The target is small ribosomal subunit protein uS17 from Atribacterota.

Target sequence: MADRKRFTGEIISNKMDKTVLVRVTRISEHPFYKKKMKKSKKYKAHDEAGICEIGDRVIIEETKPLSKTVRWRVVDVTLKAKVKGGEDIDSTENNA

Starting antibody Fv, with each chain numbered sequentially: VH: EVQLVQSGAEVKKPGESLKISCKGSGYTFTSYSMHWVRQAPGQRLEWMGSISTKYGSPAYNQKFKDRFVFSLDTSVSTAYLQISSLKAEDTAVYYCARNRYGSLDYWGQGTTVTVSS VL: DIQMTQSPSSVSASVGDRVTITCSASQGVKNALNWYQQKPGKAPKLLIYHADDLESGVPSRFSGSGSGTDFTLTISSLQPEDFATYYCQYTWDYLSTFGGGTKLEIK

The two are predicted to dock like this:
């Protein structure tokens, strides 16, 4: 079997039916300035078991498209959030 | 009660193959990935890789990509480790372990493999 | 690749002593670090998960602390049955790594 791409990221929304939004953060180096830059991307991933909670750290794996925008699946949870059933954290953080 | 029961000890010659089984019971087998861990005599634990029991999708430590194959038979809640072209350096205890949210909370008893001329 | 440095490699201590074992990661892993105990001839046993959560059935003299890169396992009052080798394990990305182990000997 050809290797499927895998990313590790954080669940930032689970409001959709069996679909979670995963934020994957990576560090890249600007090819001209040689400066480290932090970049994040959001991926829609299928959560077949429906067990992912906001703040969980998960492994997502590339899969054949399940819809126009869902091309990833959750294959494992590597760290459970300390706060269960938390608010959607995809939005801009608002204190108070 | 969660249990992982592995197949018995193996004594093999170089060049032979073997297949270790790991049968899970007391839980929903497809809800937790299965990990494989090797320990050569007197050595540290060495993570070999994992397999998604839901999708049958393995991931290998690069050291173990060549001769080591993870597989499943979910109808009998069993994970397998197949090692081909055995070498003396494959002499070790091989463990399966259930991964629950990033920790290996239940371990098989280990399968001792001895490869000698 | 995340490298784990576990220290000390061995320690000899008396019953009743406080023992600390450390594990350092080459990059931050938040709470994604576990501790295991392994006695000779036996499979490892999970002690602490997510850096500081005590596994069910593990005596309260065991505790974990730390976050990010530096982690500590503490045994507050060493007992004879604590003779074992201890391993840390990180699980930050889809690959996992064990520390080199700490052999604890009881005098």
């Amino acid at each position: 079997m050809a290797d499927r791409k895998r990313f590790t990221g954080e669940i930032i929304s689970n409001k959709m039916d069996k679909t979670v939004l995963v934020r994957v953060t990576r560090i890249s180096e600007h090819p001209f300035y040689k400066k480290k830059m932090k970049k994040s991307k959001k991926y829609k991933a299928h959560d077949e078991a429906g067990i992912c909670e906001i703040g969980d750290r998960v492994i997502i794996e590339e899969t054949k498209p399940l819809s126009k925008t869902v091309r990833w699946r959750v294959v494992d949870v590597t760290l459970k959030a300390k706060v269960k059933g938390g608010e959607d954290i995809d939005s801009t953080e608002n204190n108070a | 009660e969660v249990q992982l029961v592995q197949s018995g000890a193996e004594v093999k010659k170089p060049g032979e193959s073997l297949k270790i089984s790991c049968k899970g019971s007391g839980y929903t087998f497809t809800s937790y990935s299965m990990h494989w861990v090797r320990q050569a005599p007197g050595q540290r634990l060495e993570w070999m890789g994992s397999i998604s029991t839901k999708y049958g999708s393995p991931a290998y430590n690069q050291k173990f990509k060549d001769r080591f194959v993870f597989s499943l038979d979910t109808s009998v809640s069993t994970a397998y480790l197949q090692i081909s072209s055995l070498k003396a350096e494959d002499t070790a205890v091989y463990y399966c372990a259930r991964n629950r949210y990033g920790s290996l909370d239940y371990w098989g008893q280990g399968t001792t493999v001895t490869v000698s001329s | 690749d995340i490298q784990m440095t576990q220290s000390p490699s061995s320690v000899s201590a008396s019953v009743g002593d406080r023992v600390t074992i450390t594990c350092s990661a080459s990059q931050g892993v938040k709470n994604a670090l576990n501790w295991y105990q392994q006695k000779p001839g036996k499979a490892p046993k999970l002690l602490i998960y997510h850096a500081d959560d005590l596994e069910s059935g593990v005596p309260s003299r065991f505790s974990g602390s730390g976050s990010g890169t530096d982690f500590t396992l503490t045994i507050s009052s060493l007992q004879p049955e604590d003779f074992a080798t201890y391993y840390c394990q990180y699980t930050w990305d889809y690959l996992s790594t064990f520390g080199g182990g700490t052999k604890l000997e009881i005098k």

The structures are computed rather than measured, so every effect on binding should be read as a prediction.

## Candidate 1: VL position 91

With alanine in place of VL Thr91, predicted binding is on par with that of the parent, the best design so far. Both residues only graze target Thr78, so the threonine hydroxyl appears to contribute little. The starting design remains the parent.

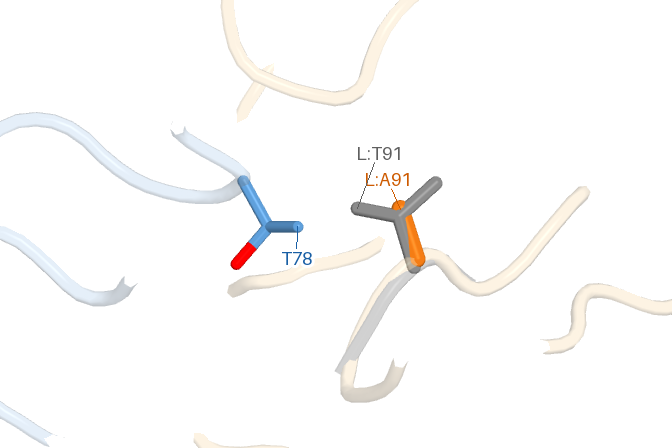
Alanine (orange) in place of VL Thr91 (gray), with target Thr78 (blue). Only one of the repeated predictions is pictured each time, with dashes for its possible hydrogen bonds; only those that persist from model to model count as bonds in the text.

## Candidate 2: VH position 57 and VL position 94

A candidate with threonine in place of VH Ser57 and phenylalanine in place of VL Tyr94 loses to the parent on predicted affinity. Ser57 hydrogen-bonds to target Arg6 and Glu61; threonine touches both but bonds only to Glu61. Phenylalanine lies against target Arg6, Phe7, Thr8 and Ile59, without the bond from the Tyr94 backbone to Thr8.

Elsewhere, hydrogen bonds form from VH Pro58 to target Arg6 and from VL Asp93 to target Thr8, while those from VH Gly102 to target Val77 and VL Trp92 to target Arg57 disappear. Neither substitution can be blamed alone, and neither is kept.

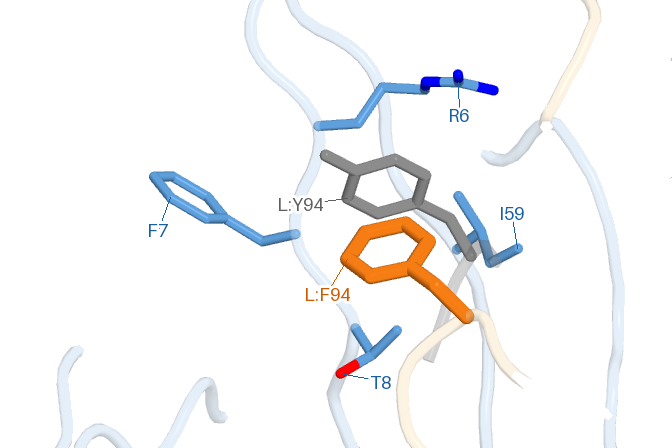
Phenylalanine in place of VL Tyr94, with target Arg6, Phe7, Thr8 and Ile59.

## Candidate 3: VH position 57

In silico, asparagine in place of VH Ser57 should lower affinity sharply. No reliable binding arrangement emerges, so the new contacts are unknown. Serine, which stays, probably suits a close approach to target Arg6 and Glu61 that the longer amide cannot reproduce.

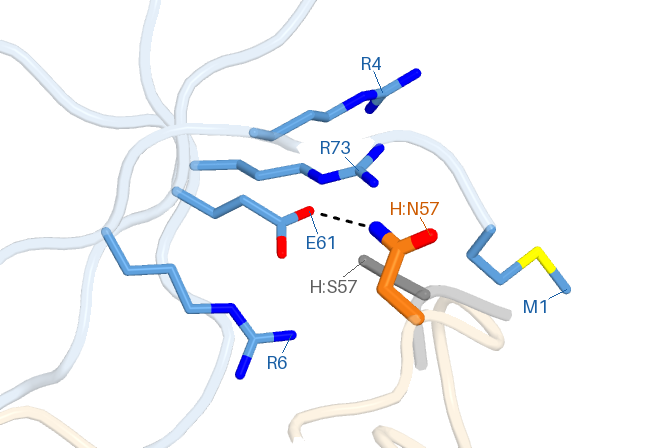
Asparagine in place of VH Ser57, with target residues including Arg6, Glu61 and Arg73.

## Candidate 4: VH position 102

Should the binder carry leucine in place of VH Gly102, its affinity is predicted to fall steeply. Glycine forms a backbone-to-backbone hydrogen bond with target Val77, whereas the leucine candidate cannot be placed with confidence. Such closely approaching main chains may leave no room for a large side chain, and glycine is retained.

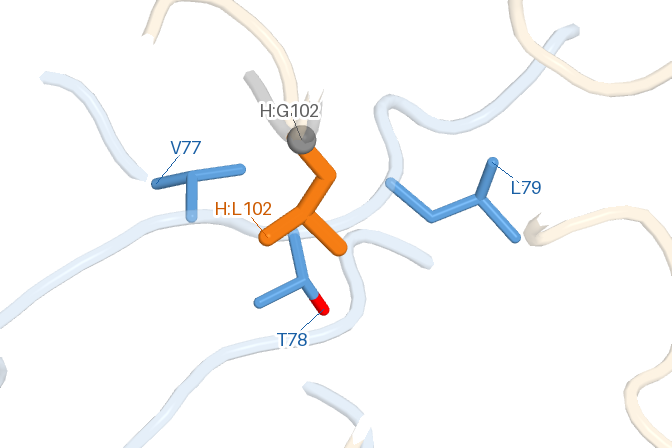
Leucine in place of VH Gly102, overlaid on the parent's pose with target Val77, Thr78 and Leu79.

## Candidate 5: VL position 94

With leucine in place of VL Tyr94, predicted binding is better than the parent's. Leucine keeps the packing against target Arg6 and Ile59 and rests against Thr8, giving up the backbone hydrogen bond there. VL Asp93 gains a bond to target Thr8, and the VL Trp92 backbone loses its bond to target Arg57.

These neighboring shifts also occur in candidate 2, so they do not guarantee a gain. A compact aliphatic side chain may simply fit this strand surface better than a ring. This candidate becomes the parent.

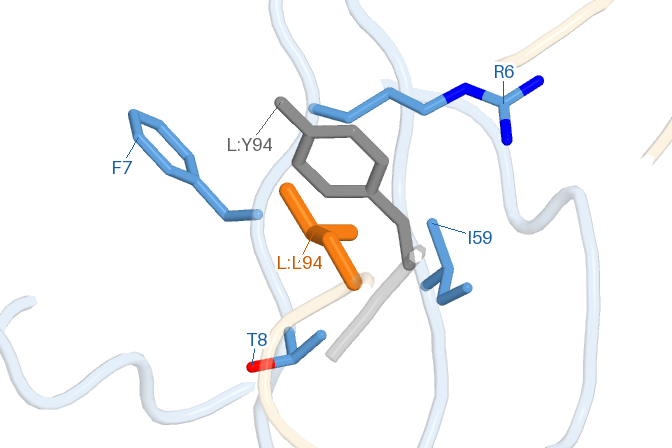
Leucine in place of VL Tyr94, with target Arg6, Phe7, Thr8 and Ile59.

## Candidate 6: VH positions 54 and 102

A candidate with tyrosine in place of VH Lys54 and histidine in place of VH Gly102 loses heavily on predicted affinity and is set aside. In the parent, Lys54 lies against target Glu48, and Gly102 now only brushes target Val77 and Thr78. The new complex is too uncertain to interpret. Crowding at position 102 would agree with candidate 4, although the tyrosine may also contribute.

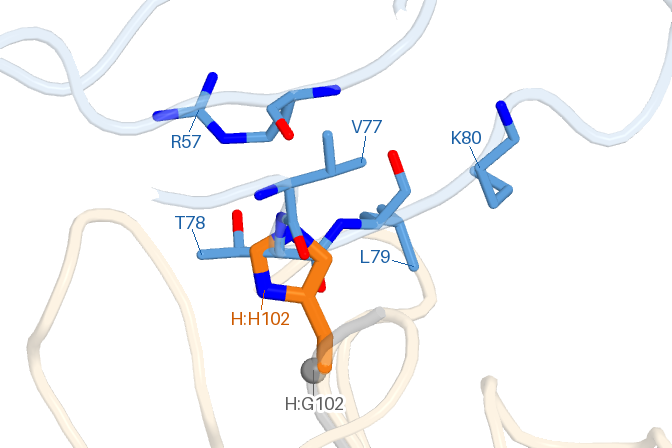
Histidine in place of VH Gly102, overlaid on the parent's pose with target Arg57 and Val77 through Lys80.

## Candidate 7: VH position 101

In silico, phenylalanine in place of VH Tyr101 should leave affinity essentially unchanged. Either ring sits against target Val77 and Lys80, suggesting that the hydroxyl adds little to this contact. The parent keeps tyrosine.

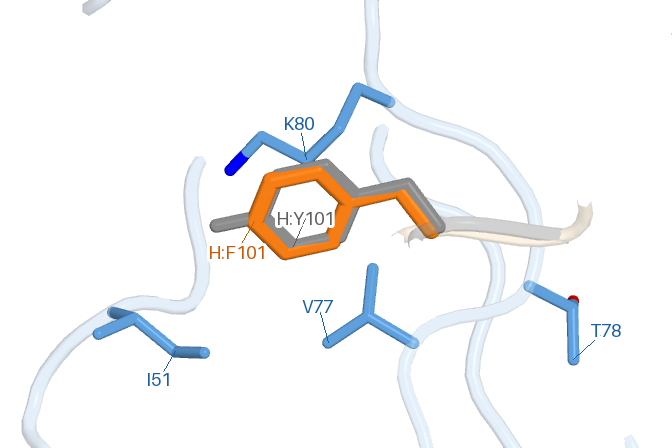
Phenylalanine in place of VH Tyr101, with target Ile51, Val77, Thr78 and Lys80.

## Candidate 8: VL position 32

If the binder carries asparagine in place of VL Ala32, its affinity is expected to fall. Alanine nestles against target Leu79, but asparagine finds no lasting contact. VL Asp93 also loses its hydrogen bond to target Thr8 and its salt bridge to target Arg57. A larger, polar group seems poorly matched to the nonpolar leucine, and alanine stays.

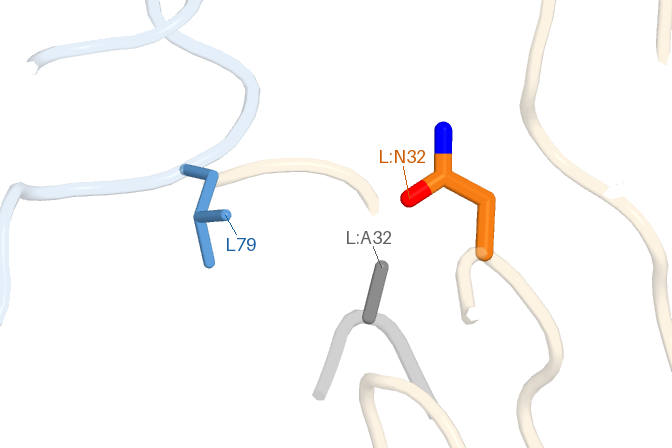
Asparagine in place of VL Ala32, with target Leu79.

## Candidate 9: VL positions 30 and 32

With asparagine in place of both VL Lys30 and VL Ala32, predicted binding is worse than the parent's. Position 30 exchanges a salt bridge with target Glu10 for a glancing contact with Arg57. Position 32 exchanges packing against target Leu79 for a hydrogen bond to the Thr78 backbone.

VL Asn31 also loses its packing against target Lys82, while target Arg57 loses its packing with VL Trp92 and its salt bridge with VL Asp93. Since Asn32 is unfavorable alone, the cost of replacing Lys30 is unresolved. Neither substitution is kept.

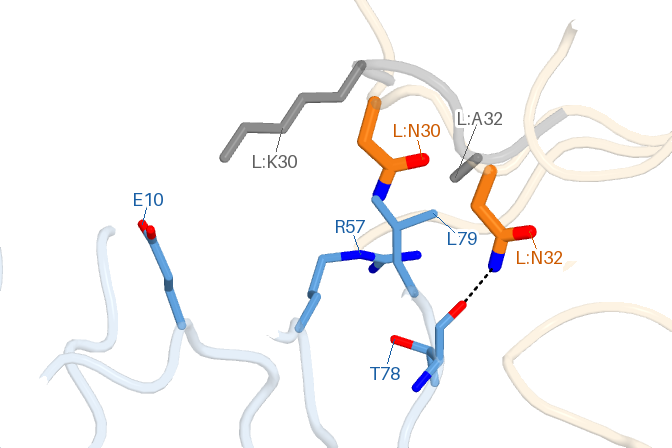
Asparagine in place of VL Lys30 and Ala32, with target Glu10, Arg57, Thr78 and Leu79.

## Candidate 10: VH positions 58 and 102

A candidate with glutamine in place of VH Pro58 and leucine in place of VH Gly102 loses by a wide margin on predicted affinity and is dropped. Pro58 only skims target Arg6 in the parent, as Gly102 does target Val77 and Thr78, and the candidate yields no dependable complex. Leucine alone causes a large loss in candidate 4, so little can be inferred about glutamine.

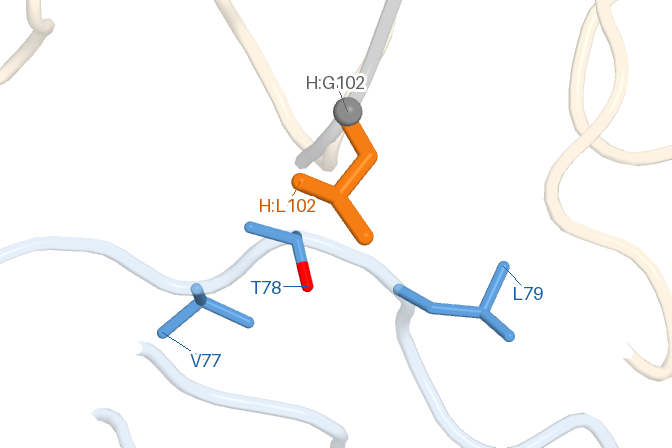
Leucine in place of VH Gly102, superimposed on the parent's pose with target Val77, Thr78 and Leu79.

## Candidate 11: VH position 33

By computation, leucine in place of VH Ser33 should not appreciably alter affinity. Serine hydrogen-bonds to target Asp76, whereas leucine leans against it. The added packing may offset the lost bond. Serine remains.

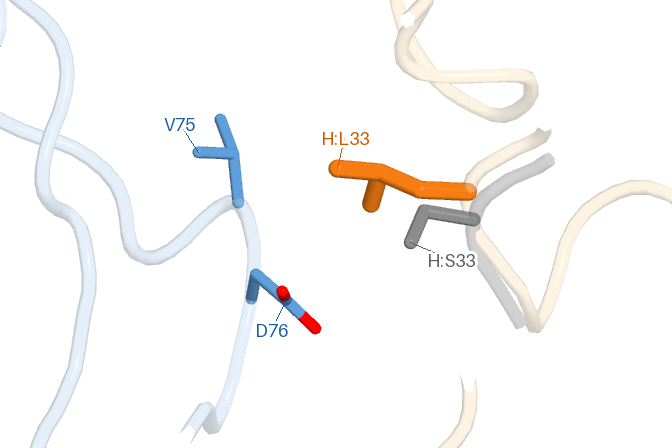
Leucine in place of VH Ser33, with target Val75 and Asp76.

## Candidate 12: VH position 28

Should the binder carry aspartate in place of VH Thr28, its affinity is predicted to hold steady. Neither residue touches the target consistently, so the added charge apparently finds no partner. The parent is unchanged.

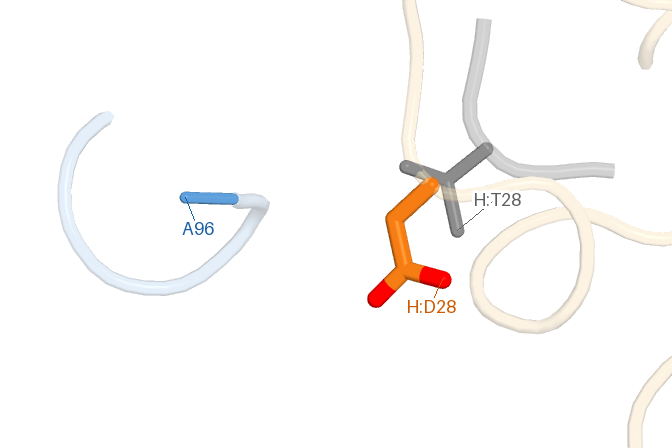
Aspartate in place of VH Thr28, with target Ala96.

## Candidate 13: VL position 92

With aspartate in place of VL Trp92, modeled binding is worse than the parent's. A salt bridge to target Arg57 replaces the ring's packing against that residue. Meanwhile, VL Asn31 and Ala32 lose their packing against target Leu79, and VL Asp93 loses its bond to target Thr8. Charge pairing apparently cannot replace a broad ring that may also support neighboring contacts. Tryptophan stays.

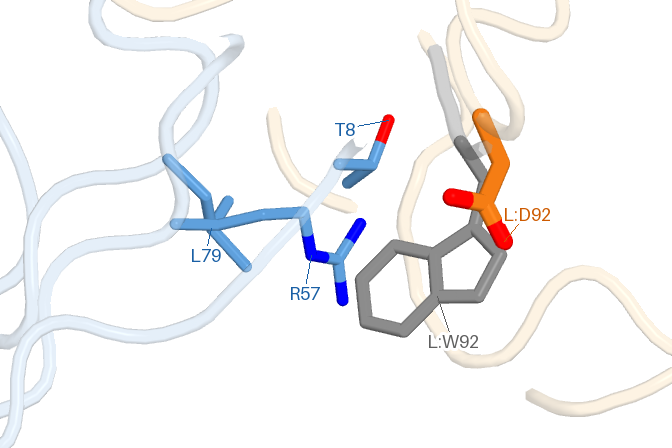
Aspartate in place of VL Trp92, with target Thr8, Arg57 and Leu79.

## Candidate 14: VL position 32

A candidate with phenylalanine in place of VL Ala32 loses badly on predicted affinity and is discarded. Its position on the target is uncertain, so nothing shows what replaces alanine's contact with target Leu79. Polar asparagine and nonpolar phenylalanine both fare poorly, which suggests limited space.

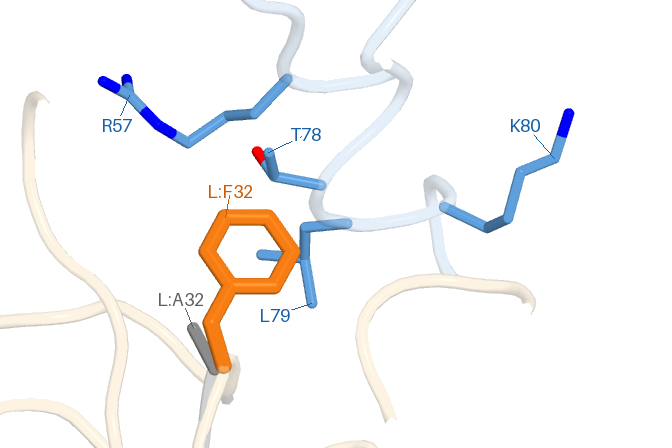
Phenylalanine in place of VL Ala32, overlaid on the parent's pose with target Arg57, Thr78, Leu79 and Lys80.

## Candidate 15: VL position 92

In silico, tyrosine in place of VL Trp92 should leave affinity about the same. Tyrosine preserves the packing against target Arg57 and hydrogen-bonds to it through side chain and backbone. VL Thr91 gains a bond to the target Thr78 backbone, while VL Asp93 loses its bond to target Thr8. Set beside the aspartate result, this suggests that the aromatic ring is what matters. The parent retains tryptophan.

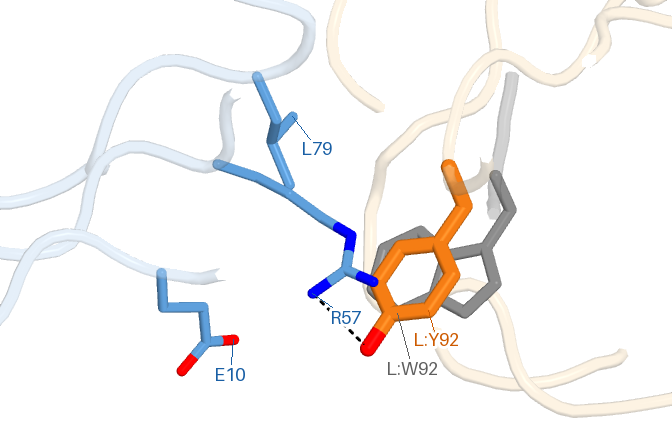
Tyrosine in place of VL Trp92, with target Glu10, Arg57 and Leu79.

## Candidate 16: VL position 31

If the binder carries tyrosine in place of VL Asn31, its affinity is predicted to rise. Asparagine lies against target Leu79 and Lys82. Tyrosine extends that packing to Lys80 and hydrogen-bonds to the backbone of Lys80 and Lys82. Its long reach and polar tip probably suit a loop that offers both hydrocarbon surface and free backbone groups. This candidate becomes the parent.

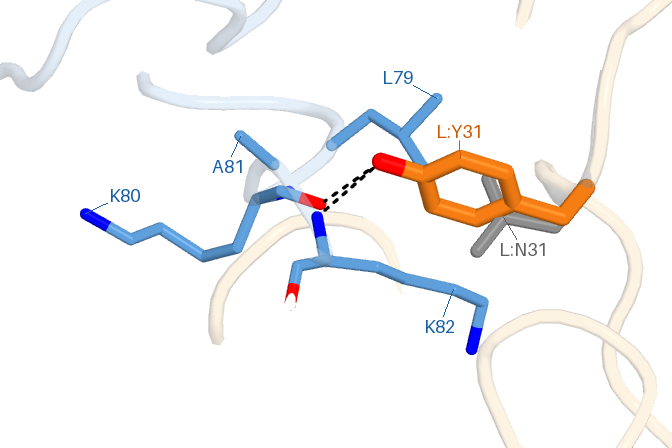
Tyrosine in place of VL Asn31, with target Leu79, Lys80, Ala81 and Lys82.

## Candidate 17: VL position 53

With tyrosine in place of VL Asp53, predicted binding is on par with the parent's. The salt bridge to target Lys82 gives way to packing against the same lysine, and VL Tyr31 no longer rests against target Lys80. The changes appear to balance, and aspartate stays.

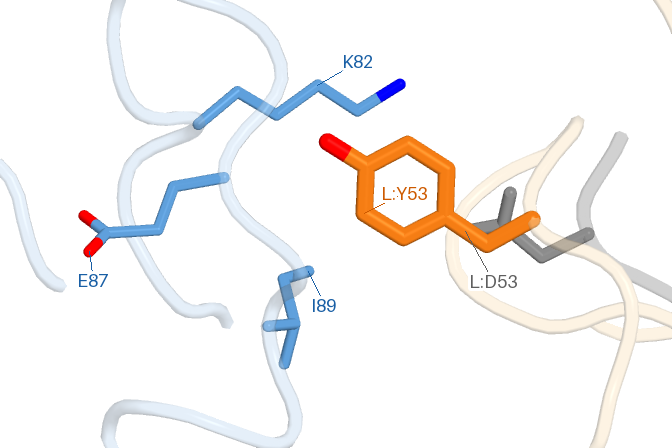
Tyrosine in place of VL Asp53, with target Lys82, Glu87 and Ile89.

## Candidate 18: VH position 99 and VL position 52

A candidate with threonine in place of VH Asn99 and serine in place of VL Asp52 beats the parent on predicted affinity. Position 99 goes from hydrogen-bonding with target Asp76 to scarcely meeting it, and position 52 trades a salt bridge with target Lys82 for a hydrogen bond. VH Gly102 gains a backbone-to-backbone bond with target Thr78, while VL Tyr31 loses its packing against target Lys80.

The contacts at the substituted positions do not explain the gain, although the new backbone bond may contribute. Neither substitution can be credited alone, and both are carried forward.

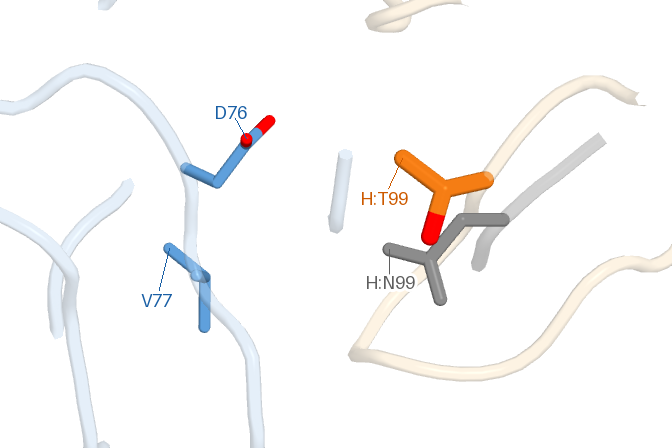
Threonine in place of VH Asn99, with target Asp76 and Val77.

## The resulting design

Candidate 18 is the best design overall, combining VH Thr99 with VL Tyr31, Ser52 and Leu94. It is predicted to bind far better than the starting Fv, and its interface is modeled with confidence.

Final sequence: VH: EVQLVQSGAEVKKPGESLKISCKGSGYTFTSYSMHWVRQAPGQRLEWMGSISTKYGSPAYNQKFKDRFVFSLDTSVSTAYLQISSLKAEDTAVYYCARTRYGSLDYWGQGTTVTVSS VL: DIQMTQSPSSVSASVGDRVTITCSASQGVKYALNWYQQKPGKAPKLLIYHASDLESGVPSRFSGSGSGTDFTLTISSLQPEDFATYYCQYTWDLLSTFGGGTKLEIK

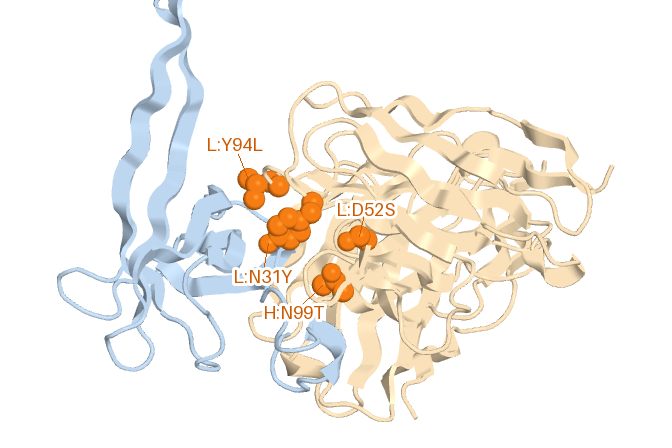
The final complex, with the target pale blue, the binder pale orange and the side chains that differ from the start as orange spheres.

The predictions favor a binder that follows the target strand around Val77 and Thr78 closely and covers the loop beyond it. That calls for glycine at VH 102, an aromatic ring at VH 101, a small alanine at VL 32 against target Leu79, and tyrosine at VL 31 reaching the loop backbone. VH Thr99 and VL Ser52 are favored as a pair. VH Tyr55, against target Arg73 and Val75, and VL His50, against target Leu79 and Lys80, also line the interface but are untested.

On the neighboring strands, the models favor serine at VH 57 for target Arg6 and Glu61, leucine at VL 94 for target Arg6, Thr8 and Ile59, and an aromatic residue at VL 92, beside acidic Asp93, for target Arg57. They argue against bulk at VH 102 or VL 32, asparagine at VH 57, and trading the ring at VL 92 for a salt bridge.